# Editing an antibody against a beta/gamma crystallin domain protein

The antibody Fv covers a largely helical patch, with an adjoining strand and loops, on a beta/gamma crystallin 'Greek key' domain-containing protein from Hyphomicrobiales. All structures and binding effects described here are computed, not measured.

Target sequence: MLLRSLATAAAVILGTHGLVGTASAMGNDPDQNVIRVTSATYGASCRVAPGNATYDVAARCNGLPFCNYKVSYKVLGDPAYGCKKDFQVRYQCGRRGPFQASAPGEAGYGTPVALICK

Starting antibody: VH: QVQLVQSGGGVVQPRRSLRLSCAASGFTFSNYPMHWVRQAPGKGLEWVAVITQSGFSSYYADSVKGRFTVSRDNSKNTLYLQMNSLRAEDTSVYYCARQSGLTGDSYSPSDPLDTWGQGTLVTVSS VL: QPVLTQPPSASGSPGQRVTISCSGSSSNIGSNDVNWYQQLPGTAPKLLIYSNNKRASGVPDRFSGSKSGTSASLAISGLQSEDEAVYYCAANFFTRPTDYVFGGGTKLTVL

The two are predicted to dock like this:
């Protein structure tokens, strides 16, 4: 009885159910301890549009337990010519948060900013 | 008043190109991400594209990726959709829309499309 | 076919309460806010409900929204003939937050 149950569970894990369950669990569960970016601003110290980096940071970091985001003006553009631009990001880790990470101006030359969900 | 006024639609043959325009007024255009959404005759809404506030990043639905390009000119308060290699299935009313959290100072990708243009019909027909 | 599933139609008599469901998954409704749009015949959509349950400016309080798990619901109480429209739910994906998706729409008929 016990051997049959264990073998059945193993077979189910290797079957279609196991593959679907594994795929559905990766990055699709909001309760997992993974990054959810809520806002990101490149040049907040320069009176730019708030959230101007949110789409790019979220696209790169959401669903990861850790993300080393490199701030680049070549990706984000220059929203405030002639101003030293900082970087600010707010995020959650599953249901925990808010958390923040930042880099001082001038950040746009590839400065790494780490988003960490333990 | 927040307003989006569209232009540029029409009837075109397959594999041809068309450019849609969406003129914004009543708000600081460069502060908001902008979207395109389309609706085939008798069908539901289909998201097409978004462009970030600066215009440097854009993202597309798989159905249009590689054929459509969204752009914006913040000095003219105007959003554009360049549609190349048009197909019969691209026949739709196209809407531009502003994304806003309705608080004015920040936004999230989950924020609603709070203001819509009037729509413009594109018919791809031989 | 739509990622967010709505019943294709709904109906009610004047003064009654109607609910419209929107069923999704943990990767969209389960992780992100739901917005609702009303499209009157021959017009552009307009924002009705945002952030799951907040009414847009000018929307009567007989419209309400809710979310539970991977499903959302739009409720219309005190149904009126002017409520006859198509209603869409919308959300983005958790892992592709740049992708915004609409439900298939529900055509509400007022009897």
């Amino acid at each position: 009885m016990l051997l049959r149950s264990l073998a059945t569970a193993a077979a189910v894990i290797l079957g279609t159910h196991g593959l679907v369950g594994t795929a559905s669990a990766m990055g699709n569960d909001p309760d997992q301890n993974v990054i959810r970016v809520t806002s990101a601003t490149y040049g907040a110290s320069c009176r730019v549009a708030p959230g101007n980096a949110t789409y790019d940071v979220a696209a790169r970091c959401n669903g990861l337990p850790f993300c080393n985001y490199k701030v680049s003006y070549k990706v984000l553009g220059d929203p405030a010519y002639g101003c030293k631009k900082d970087f600010q990001v707010r995020y959650q880790c599953g249901r925990r948060g808010p958390f923040q990470a930042s880099a001082p101006g001038e950040a746009g030359y590839g400065t790494p900013v780490a988003l960490i969900c333990k | 008043q927040v307003q989006l006024v569209q232009s540029g639609g029409g009837v075109v043959q397959p594999r041809r190109s068309l450019r849609l325009s969406c003129a914004a007024s009543g708000f600081t255009f460069s502060n908001y991400p902008m979207h395109w959404v389309r609706q085939a005759p008798g069908k539901g809404l289909e998201w097409v594209a978004v462009i970030t506030q600066s215009g440097f990043s854009s993202y597309y639905a798989d159905s249009v990726k590689g054929r459509f390009t969204v752009s914006r000119d913040n000095s003219k308060n105007t959003l554009y959709l360049q549609m190349n290699s048009l197909r019969a299935e691209d026949t739709s009313v196209y809407y531009c829309a502003r994304q806003s959290g309705l608080t004015g100072d920040s936004y999230s990708p989950s924020d609603p499309l709070d203001t819509w243009g009037q729509g413009t019909l594109v018919t791809v027909s031989s | 076919q739509p990622v967010l599933t709505q019943p294709p139609s709904a109906s009610g008599s004047p003064g009654q309460r109607v609910t419209i469901s929107c069923s999704g998954s943990s990767s969209n409704i389960g992780s992100n806010d739901v917005n609702w749009y009303q499209q009157l015949p021959g017009t552009a959509p307009k924002l009705l409900i945002y952030s799951n349950n907040k009414r847009a400016s000018g929307v009567p309080d007989r419209f309400s929204g809710s979310k539970s798990g991977t499903s959302a619901s739009l409720a219309i109480s005190g149904l009126q003939s002017e409520d006859e429209a198509v209603y869409y739910c919308a959300a983005n994906f958790f892992t592709r937050p740049t992708d915004y998706v609409f439900g298939g729409g529900t055509k509400l008929t007022v009897l």

Numbering is sequential along each chain. Antibody residues are marked heavy or light, and all others belong to the target. Initially, heavy Pro33, Val50, Thr52, Gln99 and Pro109 surround target Tyr55 together with light Thr98, while light Ser31 and Phe94 meet target Arg36. Each mutant is built on, and compared with, the best design so far, called the template.

## Heavy N31E

Heavy N31E is predicted to be neutral, so the template stays. In CDR-H1, asparagine rests against target Ala49, whereas glutamate only grazes it, suggesting that this contact contributes little.

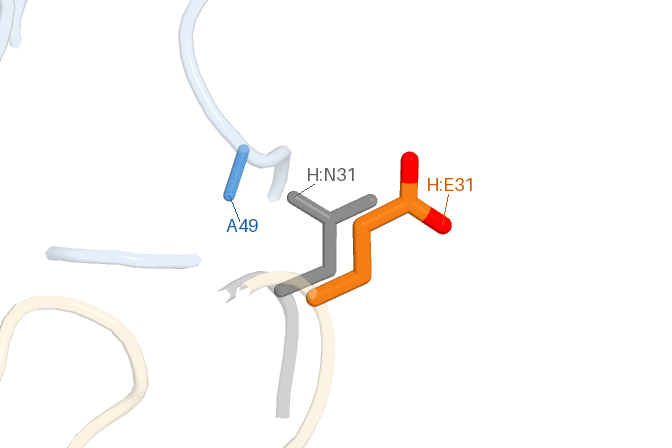
Heavy N31E beside target Ala49, with the old side chain gray, the new one orange and target residues blue. Each close-up shows one of several predicted models, with close polar atoms joined by dashes; the text follows the consensus of the predictions, so the two can differ.

## Heavy T52K and D105G

The mutant combining heavy T52K and D105G scores far below the template. The CDR-H2 threonine lies against target Tyr55, and the CDR-H3 aspartate brushes Pro50. The mutant cannot be placed reliably. A long, charged lysine may fit poorly beside Tyr55, but neither edit is isolated.

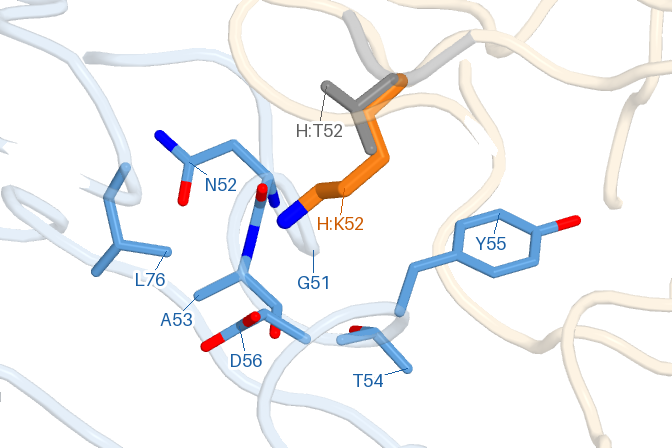
Heavy T52K laid onto the template's pose, near target Tyr55, Asp56 and Leu76.

## Heavy T52F and S106W

Together, heavy T52F and S106W are predicted to impair binding severely. Aromatic rings replace the threonine against target Tyr55 and a CDR-H3 serine that skims Pro50, and again no dependable complex emerges. Crowding at either position could be responsible.

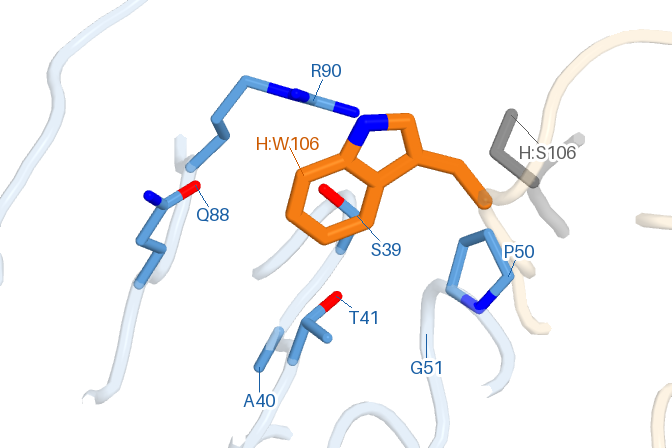
Heavy S106W laid onto the template's pose, near target Ser39, Pro50 and Gly51.

## Light S31L

Light S31L leaves predicted affinity about unchanged and is not kept. This CDR-L1 position retains its packing on target Pro30 but loses its backbone hydrogen bond to Arg36. The pose shifts, and a new hydrogen bond from heavy His35 to target Tyr55 may compensate.

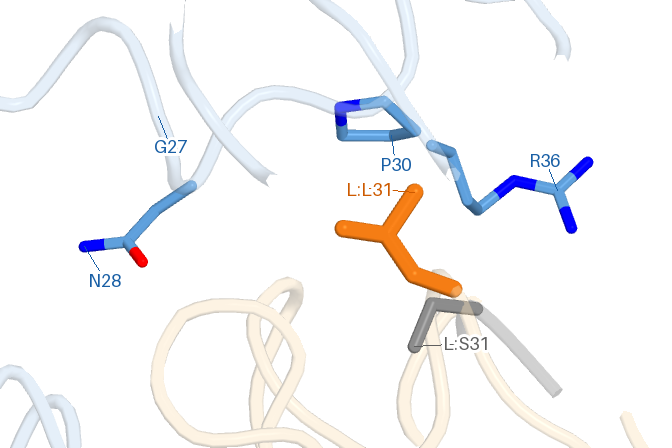
Light S31L with target Pro30 and Arg36.

## Heavy N31D

Heavy N31D scores about level with the template, which stands. Like glutamate, aspartate loosens the contact with target Ala49, so this position appears to tolerate either acid.

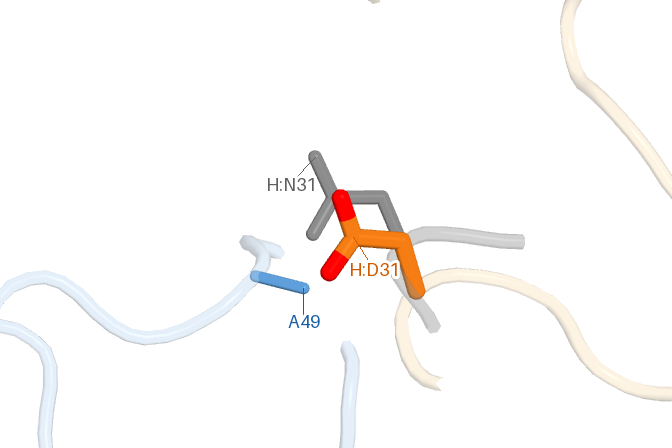
Heavy N31D beside target Ala49.

## Heavy Q99H

With heavy Q99H, predicted affinity is much higher, and the mutant becomes the template. The CDR-H3 glutamine hydrogen-bonds to target Tyr55, whereas histidine packs against it. As the pose shifts, heavy Pro109 gains target Ala58, and light Pro97 moves from that alanine to target Ala59. A flat ring plausibly suits the tyrosine better than a flexible amide does.

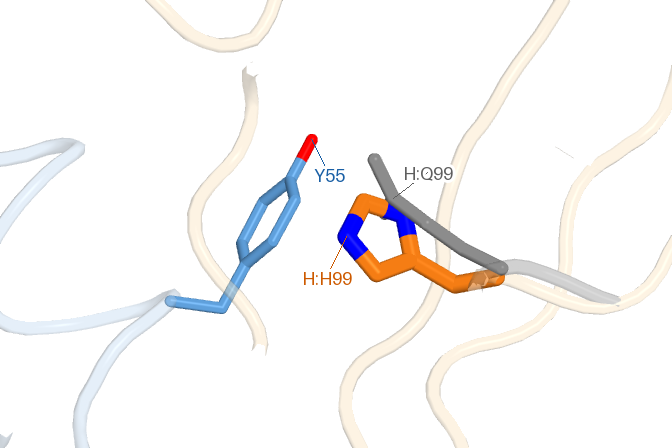
Heavy Q99H at target Tyr55, with the earlier antibody laid onto the new pose.

## Heavy S106G and light D99N

The calculation favors heavy S106G with light D99N, and both are carried forward. The serine's faint contact with target Thr38 gives way to equally faint ones with Gly51 and Thr54. Light position 99, in CDR-L3, makes no persistent target contact before or after. Glycine frees the backbone and asparagine removes a charge, but the contacts do not explain the gain.

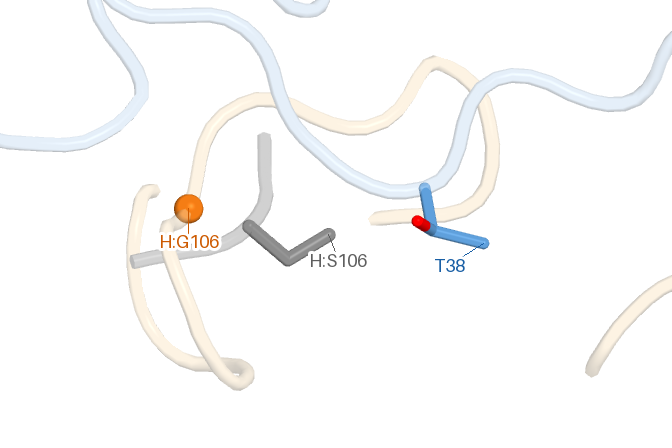
Heavy S106G near target Thr38.

## Light F94L

Light F94L is predicted to be deleterious. The CDR-L3 phenylalanine spans target Asn28, Val34, Arg36 and Gly63, while leucine makes only glancing contacts. The pose shifts, and the losses include light Ser31 against target Pro30 and light Thr95 against target Asn28. This surface seems to need the breadth of the ring.

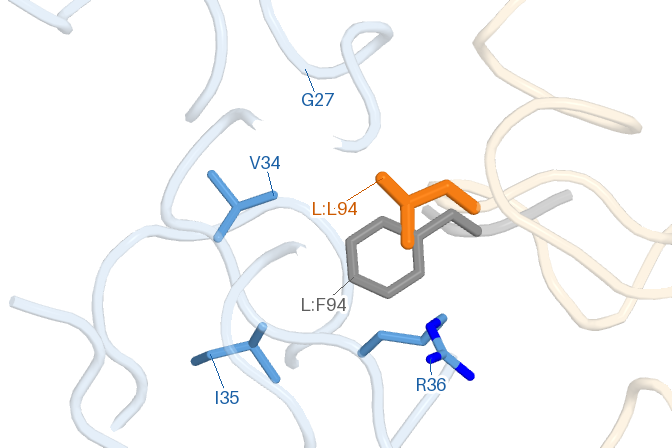
Light F94L near target Val34, Ile35 and Arg36, with the template laid onto the new pose.

## Heavy Y107V and light P97R

Predicted affinity is far lower for heavy Y107V with light P97R. The CDR-H3 tyrosine packs on target Gly51, which valine hardly reaches. The CDR-L3 proline sits against target Ala59, whereas arginine finds no stable partner. In the shifted pose, heavy Thr52 leaves target Tyr55 and heavy Ser54 loses its hydrogen bond to target Val75. New contacts elsewhere apparently fail to compensate, and either edit could be at fault.

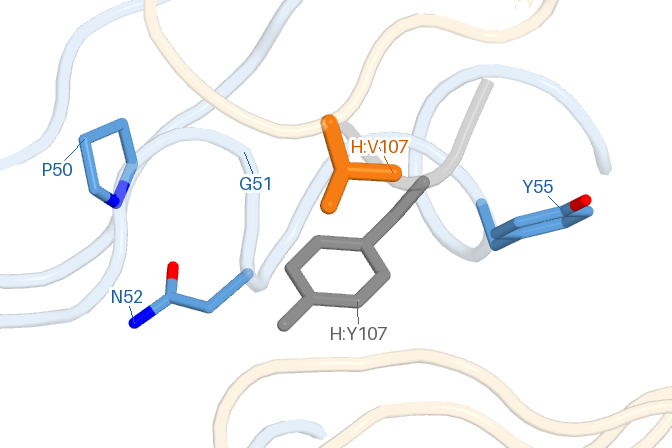
Heavy Y107V among target Pro50, Gly51, Asn52 and Tyr55.

## Heavy G106N

Heavy G106N is neither favored nor disfavored by the calculation, so glycine stays. A passing contact with target Thr54 becomes a hydrogen bond from the asparagine's backbone. Heavy Tyr59 gains packing on target Tyr55 while heavy Pro33 and Thr52 lose it, so gains and losses may cancel.

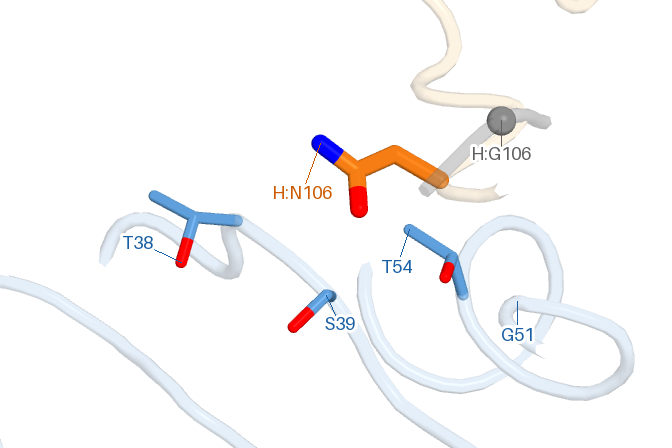
Heavy G106N near target Gly51 and Thr54.

## Light S31I and T95D

Light S31I with T95D is strongly disfavored by the calculation. Isoleucine keeps target Pro30 but loses the backbone hydrogen bond to Arg36. In CDR-L3, aspartate gives up threonine's packing on target Asn28 and merely brushes Asn62. Light Asn32 also loses its hydrogen bond to target Arg36. Since leucine is tolerated at light position 31, suspicion falls on T95D, though this mutant does not isolate it.

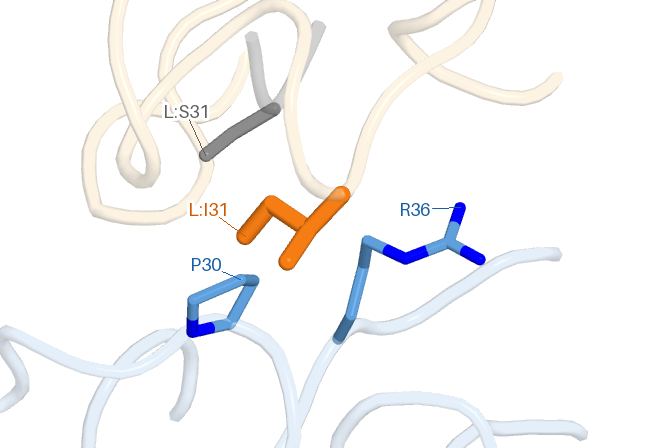
Light S31I with target Pro30 and Arg36.

## Heavy F56E and Y59L

Heavy F56E with Y59L scores far below the template. In CDR-H2, the phenylalanine covers target Val75 and the tyrosine lightly touches Ala59 and Arg60. The mutant has no trustworthy pose to interpret, although placing a charge against valine is a plausible cost.

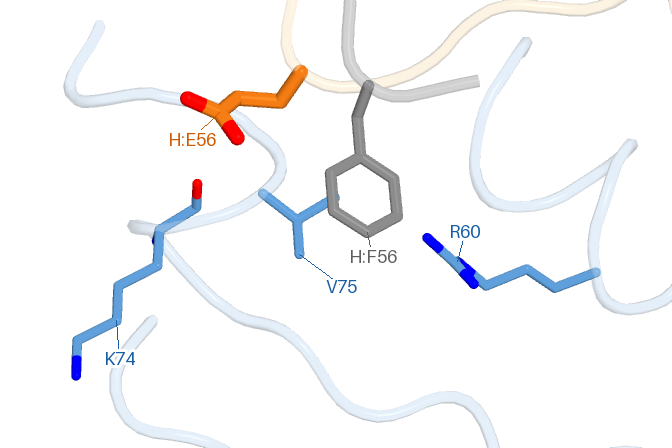
Heavy F56E near target Arg60, Lys74 and Val75.

## Heavy S54F

Heavy S54F is predicted to be highly deleterious. This CDR-H2 serine hydrogen-bonds to the backbone of target Val75 and packs on Leu76. Phenylalanine reaches Leu76, Gly77 and Pro79 in a shifted pose, but has no hydroxyl. The added packing seems a poor substitute for a small polar anchor.

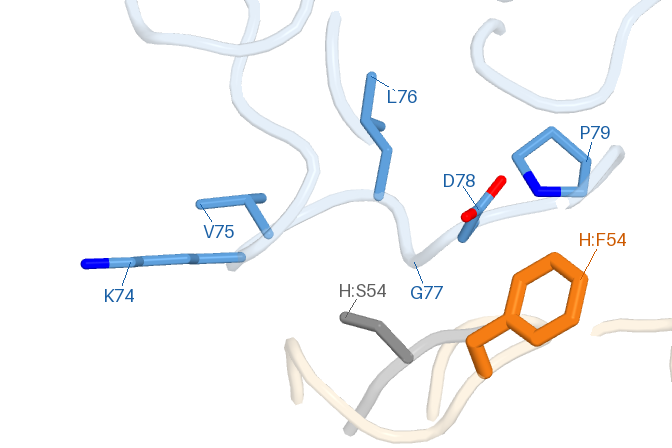
Heavy S54F alongside target Val75, Leu76, Gly77 and Pro79.

## Light T95M

Light T95M lowers predicted affinity sharply. Methionine keeps target Asn28 and adds Gly27 and Gly63, yet light Phe94 loses target Gly63. As in the mutant containing T95D, light Asn32 loses its bond to target Arg36 and heavy Asp105 leaves target Ser39. Compact, uncharged threonine may best preserve the surrounding contacts.

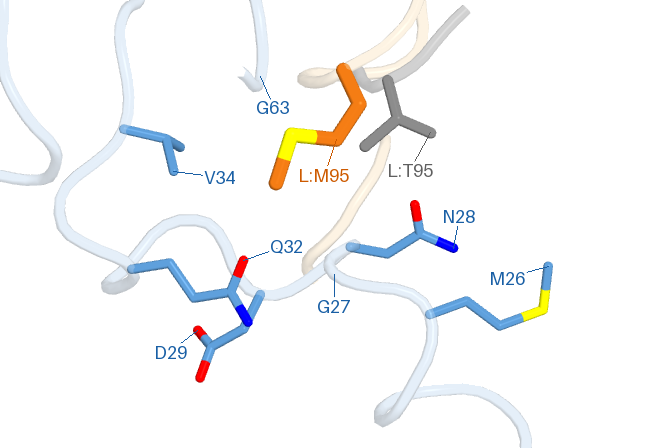
Light T95M near target Gly27, Asn28 and Gly63.

## Heavy Y107P and light F93I

Heavy Y107P with light F93I is predicted to improve binding, and both edits are kept. Tyrosine's packing on target Gly51 gives way to a hydrogen bond between the backbones of the proline and target Tyr55. Proline may hold CDR-H3 so that its carbonyl can accept this bond. Light position 93, in CDR-L3, has no lasting target contact in either form, but could act indirectly. Heavy Phe56 also gains target Lys74, and light Phe94 packs on target Asn62.

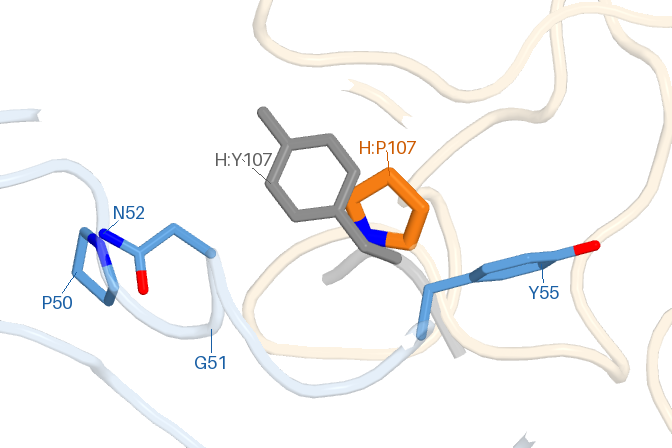
Heavy Y107P with target Gly51 and Tyr55.

## The resulting design and the target's preferences

The best design carries heavy Q99H, S106G and Y107P with light F93I and D99N. It scores far above the start, and its interface is modelled with confidence.

Final antibody: VH: QVQLVQSGGGVVQPRRSLRLSCAASGFTFSNYPMHWVRQAPGKGLEWVAVITQSGFSSYYADSVKGRFTVSRDNSKNTLYLQMNSLRAEDTSVYYCARHSGLTGDGPSPSDPLDTWGQGTLVTVSS VL: QPVLTQPPSASGSPGQRVTISCSGSSSNIGSNDVNWYQQLPGTAPKLLIYSNNKRASGVPDRFSGSKSGTSASLAISGLQSEDEAVYYCAANIFTRPTNYVFGGGTKLTVL

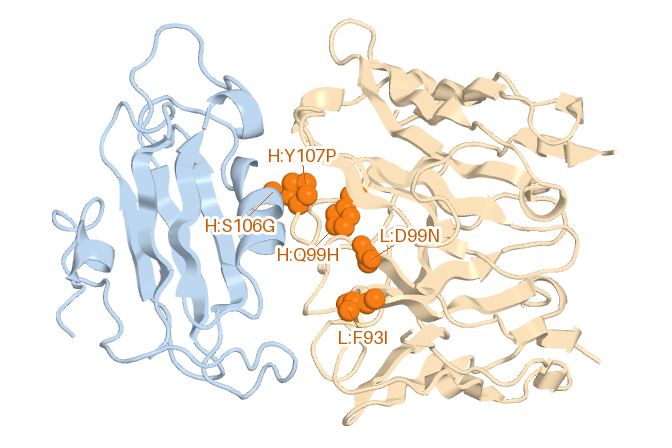
The final complex, with the target pale blue, the antibody pale orange and the changed side chains as orange spheres.

The predictions favor enclosing target Tyr55 with a histidine ring at heavy 99 and compact neighbors: heavy Pro33, Thr52 and Pro109, and light Thr98. Heavy Pro107 adds a backbone hydrogen bond, although its benefit is seen only in a pair of edits. Target Val75 appears to suit a small hydrogen-bond donor at heavy 54 beside an aromatic at heavy 56. Around target Arg36 and Asn28, the calculation favors a broad ring at light 94, threonine at light 95 and an intact hydrogen bond from light Asn32.

Acids at heavy 31, leucine at light 31 and asparagine at heavy 106 are predicted to be tolerated. The predictions argue against enlarging heavy Ser54 or light Thr95 and against removing the ring of light Phe94. Less certainly, because the edits come in pairs, they also disfavor bulk at heavy 52 and new charges at heavy 56, light 95 or light 97.